# Design review: a nanobody against a Paracoccus MmcQ/YjbR family protein

The nanobody covered a mostly helical face of the MmcQ/YjbR family DNA-binding protein from Paracoccus. A helix near the target's N-terminus offered a mix of hydrophobic and charged side chains, with a C-terminal helix on one side and tryptophan-bearing strands on the other.

Target sequence: MTPPLKQDLVSAKRDWHFHSMSRELVNDLCARQPGAAWSDPWGEGHDCWKVGGKIFALIGAASETVSVKTASPEMAELLIQTGVAERAKYLHRSWVAVPLDSAPDELLHRIRASYKLIRDKLPKRLRDGLELS

Starting nanobody: QVQLQESGGGLVQPGGSLRLSCAASGRVTNVYSASWFRQAPGKEREFVAVAFVRNGATFYADSVQGRFTVSRDDAKNTVYLQMNSLKPEDTAVYYCAILPTLSDRRIYNYWGQGTQVTVSA

Structure prediction before any mutation:
Amino acid sequence: MTPPLKQDLVSAKRDWHFHSMSRELVNDLCARQPGAAWSDPWGEGHDCWKVGGKIFALIGAASETVSVKTASPEMAELLIQTGVAERAKYLHRSWVAVPLDSAPDELLHRIRASYKLIRDKLPKRLRDGLELS
Amino acid sequence: QVQLQESGGGLVQPGGSLRLSCAASGRVTNVYSASWFRQAPGKEREFVAVAFVRNGATFYADSVQGRFTVSRDDAKNTVYLQMNSLKPEDTAVYYCAILPTLSDRRIYNYWGQGTQVTVSA
Repeated sequence: MTPPLKQDLVSAKRDWHFHSMSRELVNDLCARQPGAAWSDPWGEGHDCWKVGGKIFALIGAASETVSVKTASPEMAELLIQTGVAERAKYLHRSWVAVPLDSAPDELLHRIRASYKLIRDKLPKRLRDGLELS
Repeated sequence: QVQLQESGGGLVQPGGSLRLSCAASGRVTNVYSASWFRQAPGKEREFVAVAFVRNGATFYADSVQGRFTVSRDDAKNTVYLQMNSLKPEDTAVYYCAILPTLSDRRIYNYWGQGTQVTVSA
């Protein structure tokens, strides 16, 4: 029996990119958010997750982190100081980069928090449609 | 369309075991993942376990790692959750969920109706 391949990039019939097992889990968690939509805006291997046209999670092409929004720059700094996350490059200071291999509960919590922050700023008509998902 | 029905829940003493089943009916094609979530009263639905179809990988919430096992029987279109060493904090409604593989960037989540698991002395 052949041992499982690490970093196996077998990408048959999936819409989002598979670079690692942890990335696959994060994409699955993002995909389950109500009204989530995936894209690769530049064709360069990004996984871009949006709700109502606004990004709530972003994985760079070779990234080992998922970038998510936090409630404030102060919250982002707290998460960085405690080692939960890293600074998210090229995004507002309220965003952080969470390691893809973080515990599944931590990943879900951070994705869900980002999703809610983005969702809550959408026009009401869009927010109302999401609750039915 | 896919319809999911959970079964196997019930009342069990701490330390006991239960096996949940999730039977899928209808045309089950292009499945990306099958998972279990749970929700206790007054709390948000939380992740429990996921199995990915193509590579067989599984992931578990830290709170259940080593005690719960997710598995699939493709011939029966059934997903299982074996729950061992149950604790009172495992008390919740358990939901089965299937995420299909999509080719047009739209995401369709299928959820079951839930089965109650109660762990109490």

All structures and binding changes described here were computed, and none was measured in the lab. Residues are numbered sequentially along each chain, without an antibody numbering scheme.

In the starting design, CDR1 met target E24, D28 and R32, CDR2 covered target M21 and L25, and CDR3 reached target A31 and W49. The framework also took part, with binder E44 forming salt bridges to target R112 and K116. Each round modified the current lead, initially this design, and was compared with it.

## 1. I107T

The CDR3 substitution I107T left the modelled interaction essentially unchanged and was not kept. Like isoleucine, threonine rested against target A31 and W49, and it added hydrogen bonds to the backbone of target A31 and A36. Binder N109 lost its own bond to the A31 backbone, so the gain and loss may have cancelled.

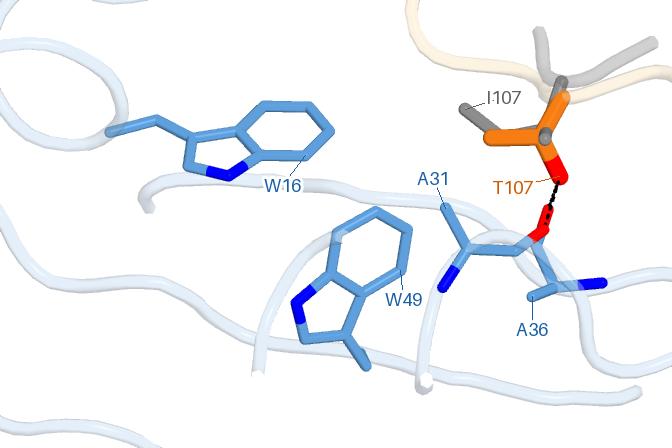
I107T, with the old side chain in gray, the new one in orange and target W16, A31, A36 and W49 in blue. Only one of the repeated predictions is pictured each time, with dashes for its possible hydrogen bonds; some don't hold up in repeat predictions, and the text doesn't count them.

## 2. Y108Q

With Y108Q in CDR3, the nanobody was more likely to bind, by the model, and this variant became the current lead. Neither tyrosine nor glutamine touched the target consistently. Nearby, binder D104 came against target W38, and binder N109 gained a hydrogen bond to target R32. The benefit was probably indirect, arising from how the loop settled.

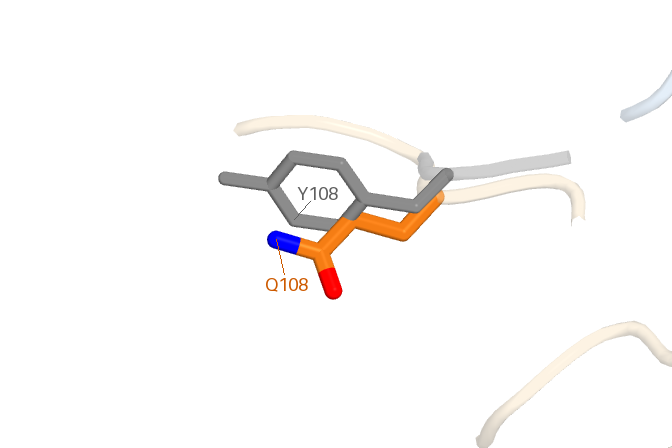
Y108Q, with no target residue near enough to be drawn.

## 3. F52L/I107T

Pairing F52L in CDR2 with I107T in CDR3 strengthened the modelled interaction, and both were carried forward. Phenylalanine had lain across target E24, L25 and D28, whereas the smaller leucine sat against M21 and E24. Binder residue 107 went from resting on target W49 to only grazing it and its surroundings.

In CDR1, Y32 gained a hydrogen bond to target N27, and S35 gained one to target D28. Binder S33 lost its bond to target R32, while binder L99 and D104 lost contact with target D28 and W38, respectively. Less bulk at position 52 may have let CDR1 seat better, but F52L was never tested alone, and I107T had been tested alone only before Y108Q, so the credit belonged to the pair.

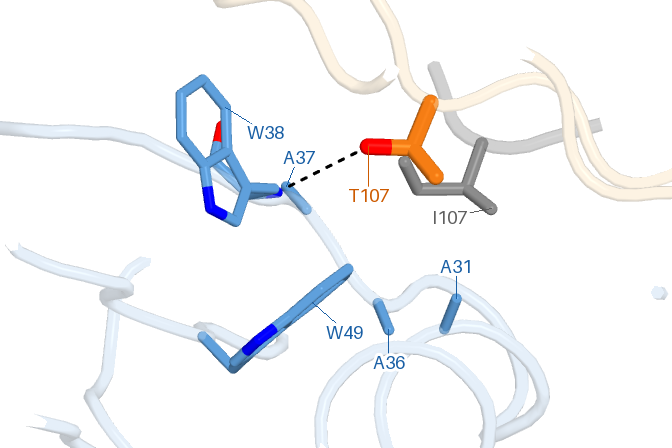
I107T with target A31, A36, A37, W38 and W49.

## 4. R105G

R105G in CDR3 made the modelled interaction much weaker and was discarded. Arginine had made no lasting target contact, while glycine formed a backbone-to-backbone hydrogen bond with target W38. The nanobody shifted, however, breaking the bonds from binder Y32 and S35 to target N27 and D28, although binder S33 regained target R32. Glycine's flexibility may have loosened a loop shape that positioned the rest of the interface.

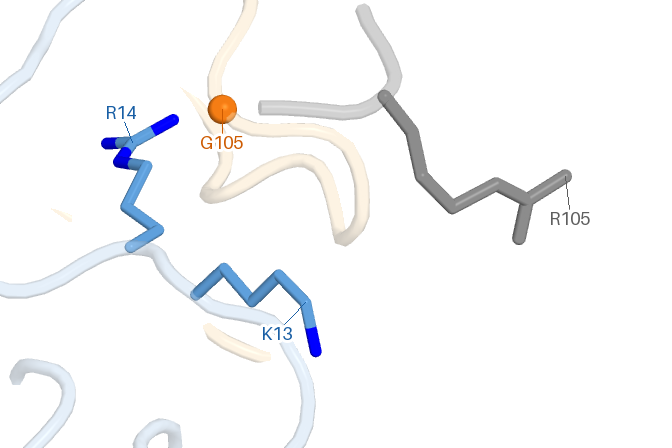
R105G with target K13 and R14, the old binder overlaid on the new pose.

## 5. L99I/N109M

The CDR3 pair L99I/N109M left the nanobody far less likely to bind, by the model, and was dropped. Binder L99 had touched target A31, and binder N109 had hydrogen-bonded to target R32 and the A31 backbone. The variant adopted a different pose, with I99 against target M75 and L78, and M109 against target E74 and M75. Methionine cannot reproduce asparagine's hydrogen bonding, but isoleucine's different branching could also have contributed.

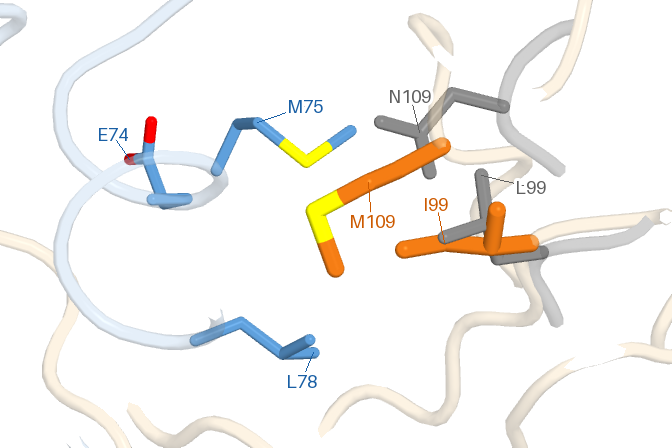
L99I/N109M with target E74, M75 and L78, the old binder overlaid on the new pose.

## 6. F59I

The modelled interaction grew stronger with F59I in CDR2, which joined the current lead. Isoleucine kept phenylalanine's contacts with target M21 and L25, and the binder's framework residue F37 gained contact with target L29. A smaller but still hydrophobic side chain may have let the neighbouring framework fit more closely against the helix.

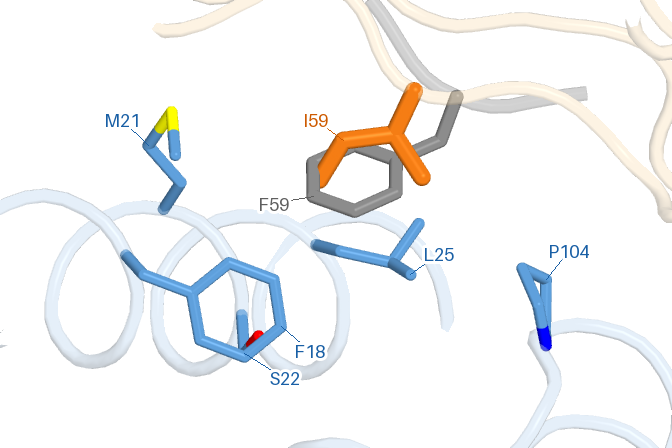
F59I with target F18, M21, S22, L25 and P104.

## 7. Y32I/L102M

Y32I/L102M, spanning CDR1 and CDR3, sharply weakened the modelled interaction and was not adopted. Binder Y32 had lain against target E24 and hydrogen-bonded to N27, while binder L102 had nestled among target N27, W38 and W49. In the shifted pose, both new residues met target W16, and the methionine also touched target D15 and W38. Binder S35 lost target D28, and binder F37 and F47 lost target L29. The grip on the helix appeared to loosen, though this round could not separate the two substitutions.

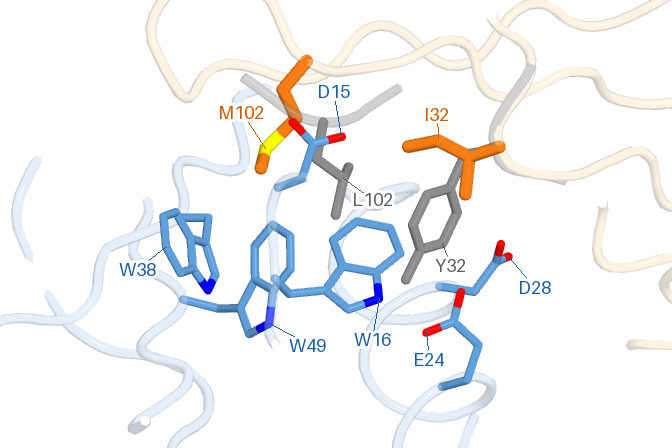
Y32I/L102M with target D15, W16, E24, D28, W38 and W49, the old binder overlaid on the new pose.

## 8. I59T

By the model, I59T in CDR2 made binding far less likely, so isoleucine stayed. It had covered target M21 and L25, whereas the threonine variant could not be placed reliably on the target. No new contacts could therefore be interpreted, but a small polar side chain plausibly suited this hydrophobic patch poorly.

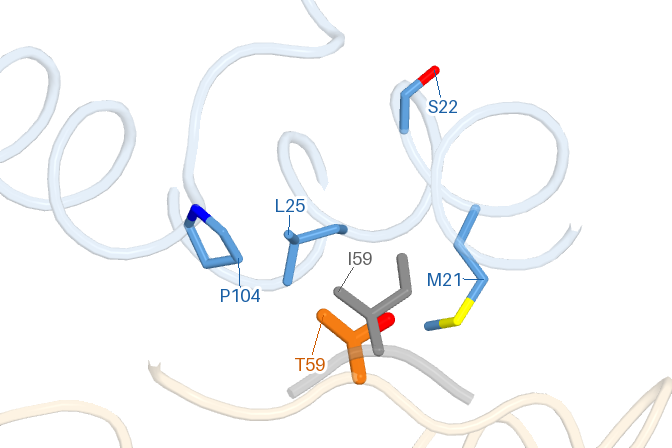
I59T with target M21, S22, L25 and P104.

## 9. R54Q

R54Q in CDR2 weakened the modelled interaction and was set aside. Arginine had formed a hydrogen bond with target S20 and a salt bridge with target E24, while neutral glutamine only brushed E24. New CDR3 contacts with target A31, G35 and A36 apparently did not make up for the lost interactions.

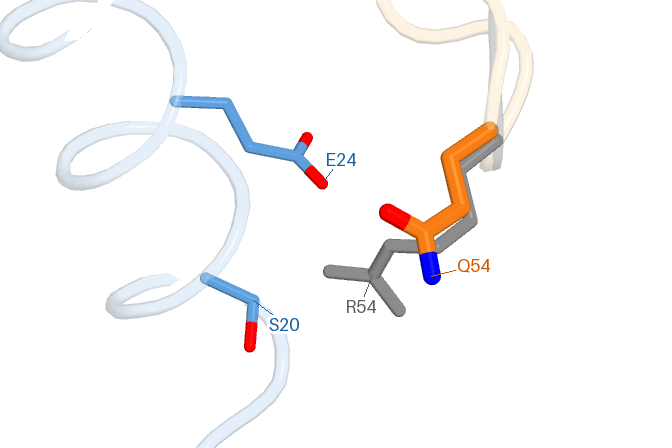
R54Q with target S20 and E24.

## 10. D104E

After D104E in CDR3, the nanobody was about as likely to bind as before, by the model, and the current lead stood. Aspartate had touched target S39. The longer glutamate also reached target W38 and hydrogen-bonded to the backbone of target D40, but these extra contacts brought no evident benefit.

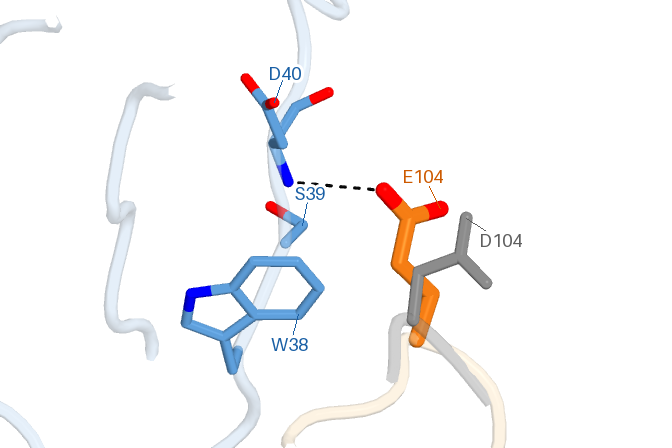
D104E with target W38, S39 and D40.

## 11. S103P

A much weaker modelled interaction followed S103P in CDR3, and serine was retained. Serine had only skimmed target W38, and proline found no consistent partner. The pose moved, with binder Y32 and S35 losing their bonds to target N27 and D28 as other contacts formed, including binder R54 against target F18. Proline restricts the backbone and may have forced the loop into a less suitable shape.

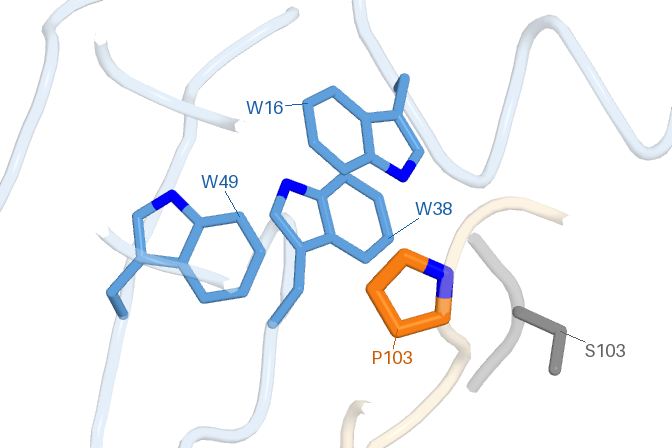
S103P with target W16, W38 and W49, the old binder overlaid on the new pose.

## 12. Y32R

Y32R in CDR1 made the nanobody much less likely to bind, by the model, and was rejected. Although target E24 and D28 offered opposite charges, arginine only grazed them and did not replace tyrosine's packing or its hydrogen bond to target N27. Binder S35 also lost target D28, and the framework lost target L29. Gains elsewhere, including binder R105 against target W38, did not compensate.

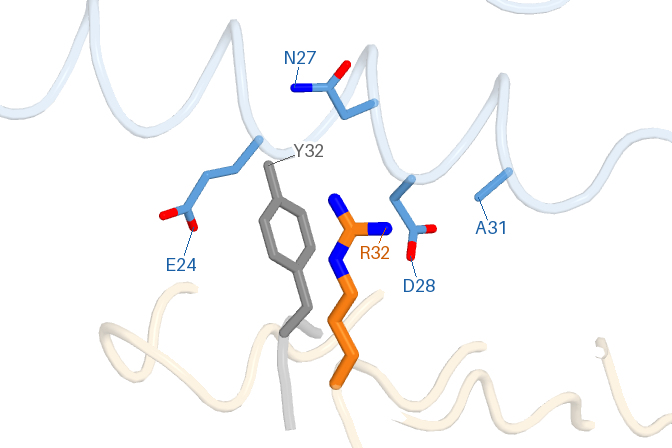
Y32R with target E24, N27, D28 and A31.

## 13. Y32K

With Y32K, the modelled interaction became far weaker, and tyrosine remained. Lysine held no stable contact where tyrosine had engaged target E24 and N27. Binder S35 lost target D28 and binder L102 lost target N27, despite new backbone hydrogen bonds elsewhere. Together with Y32R, this suggested that the site suited a flat ring with a hydrogen-bonding group better than a flexible positive side chain.

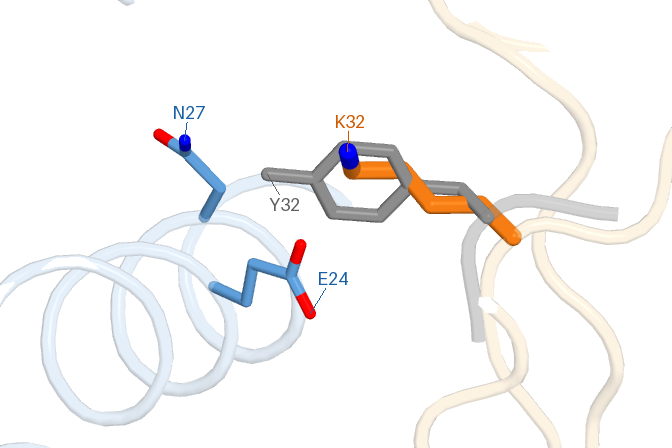
Y32K with target E24 and N27.

## 14. R54K

R54K in CDR2 made no appreciable difference to the modelled interaction, and arginine was kept. Lysine preserved the salt bridge with target E24 but lacked the hydrogen bond to target S20. Set beside R54Q, this implied that the positive charge mattered more than that bond.

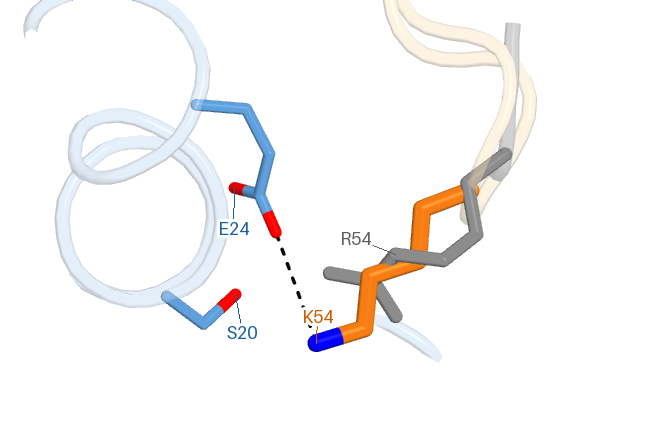
R54K with target S20 and E24.

## 15. S35H

Binding became far less likely, by the model, with S35H in CDR1, which was not carried forward. Serine had hydrogen-bonded to target D28 and R32, and the histidine variant yielded no dependable binding pose. The imidazole ring was probably too bulky for this spot in the middle of the interface.

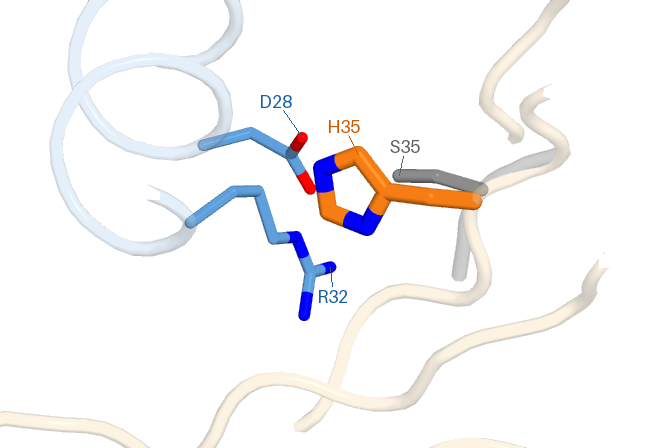
S35H with target D28 and R32, the variant overlaid on the earlier design's pose.

## The final design

The best design came from round 6 and carried F52L/F59I/I107T/Y108Q. By the model, it was far more likely to bind than the starting nanobody, and its interface was predicted with confidence.

Final nanobody: QVQLQESGGGLVQPGGSLRLSCAASGRVTNVYSASWFRQAPGKEREFVAVALVRNGATIYADSVQGRFTVSRDDAKNTVYLQMNSLKPEDTAVYYCAILPTLSDRRTQNYWGQGTQVTVSA

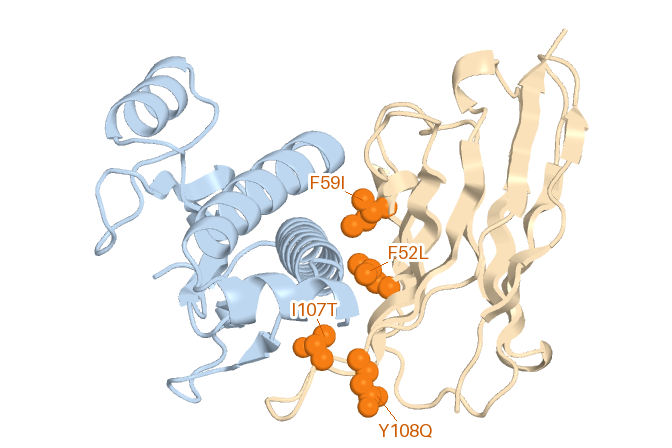
The whole final complex, with the target in pale blue, the binder in pale orange and side chains that differ from the start as orange spheres.

## What this target wants from a binder

The predictions favored a polar centre fitted to the target's N-terminal helix. Binder Y32 supplied an aromatic ring and a hydrogen bond at target N27, the small S33 and S35 bonded to target D28, and binder S35 and N109 held target R32. The bond from binder S35 to target D28 vanished in several large setbacks, making it a useful sign of good seating, though not a proven cause.

Around that centre, the favored design placed aliphatic residues at binder positions 52 and 59 over the target's M21 and L25 patch, and a positive charge at 54 opposite target E24. Binder F37 and F47 covered target L29, and binder E44 paired with target R112 and K116, although these framework positions were never varied. In CDR3, L102 and T107 met target W38 and W49, while glutamine was preferred to tyrosine at 108 despite making no steady contact.

The predictions argued against arginine or lysine at binder position 32, bulk at 35, a small polar residue at 59 and loss of the charge at 54, as well as the pairs L99I/N109M and Y32I/L102M. They also disfavored proline at 103 and glycine at 105, where residues that hardly touched the target appeared to maintain the shape of CDR3.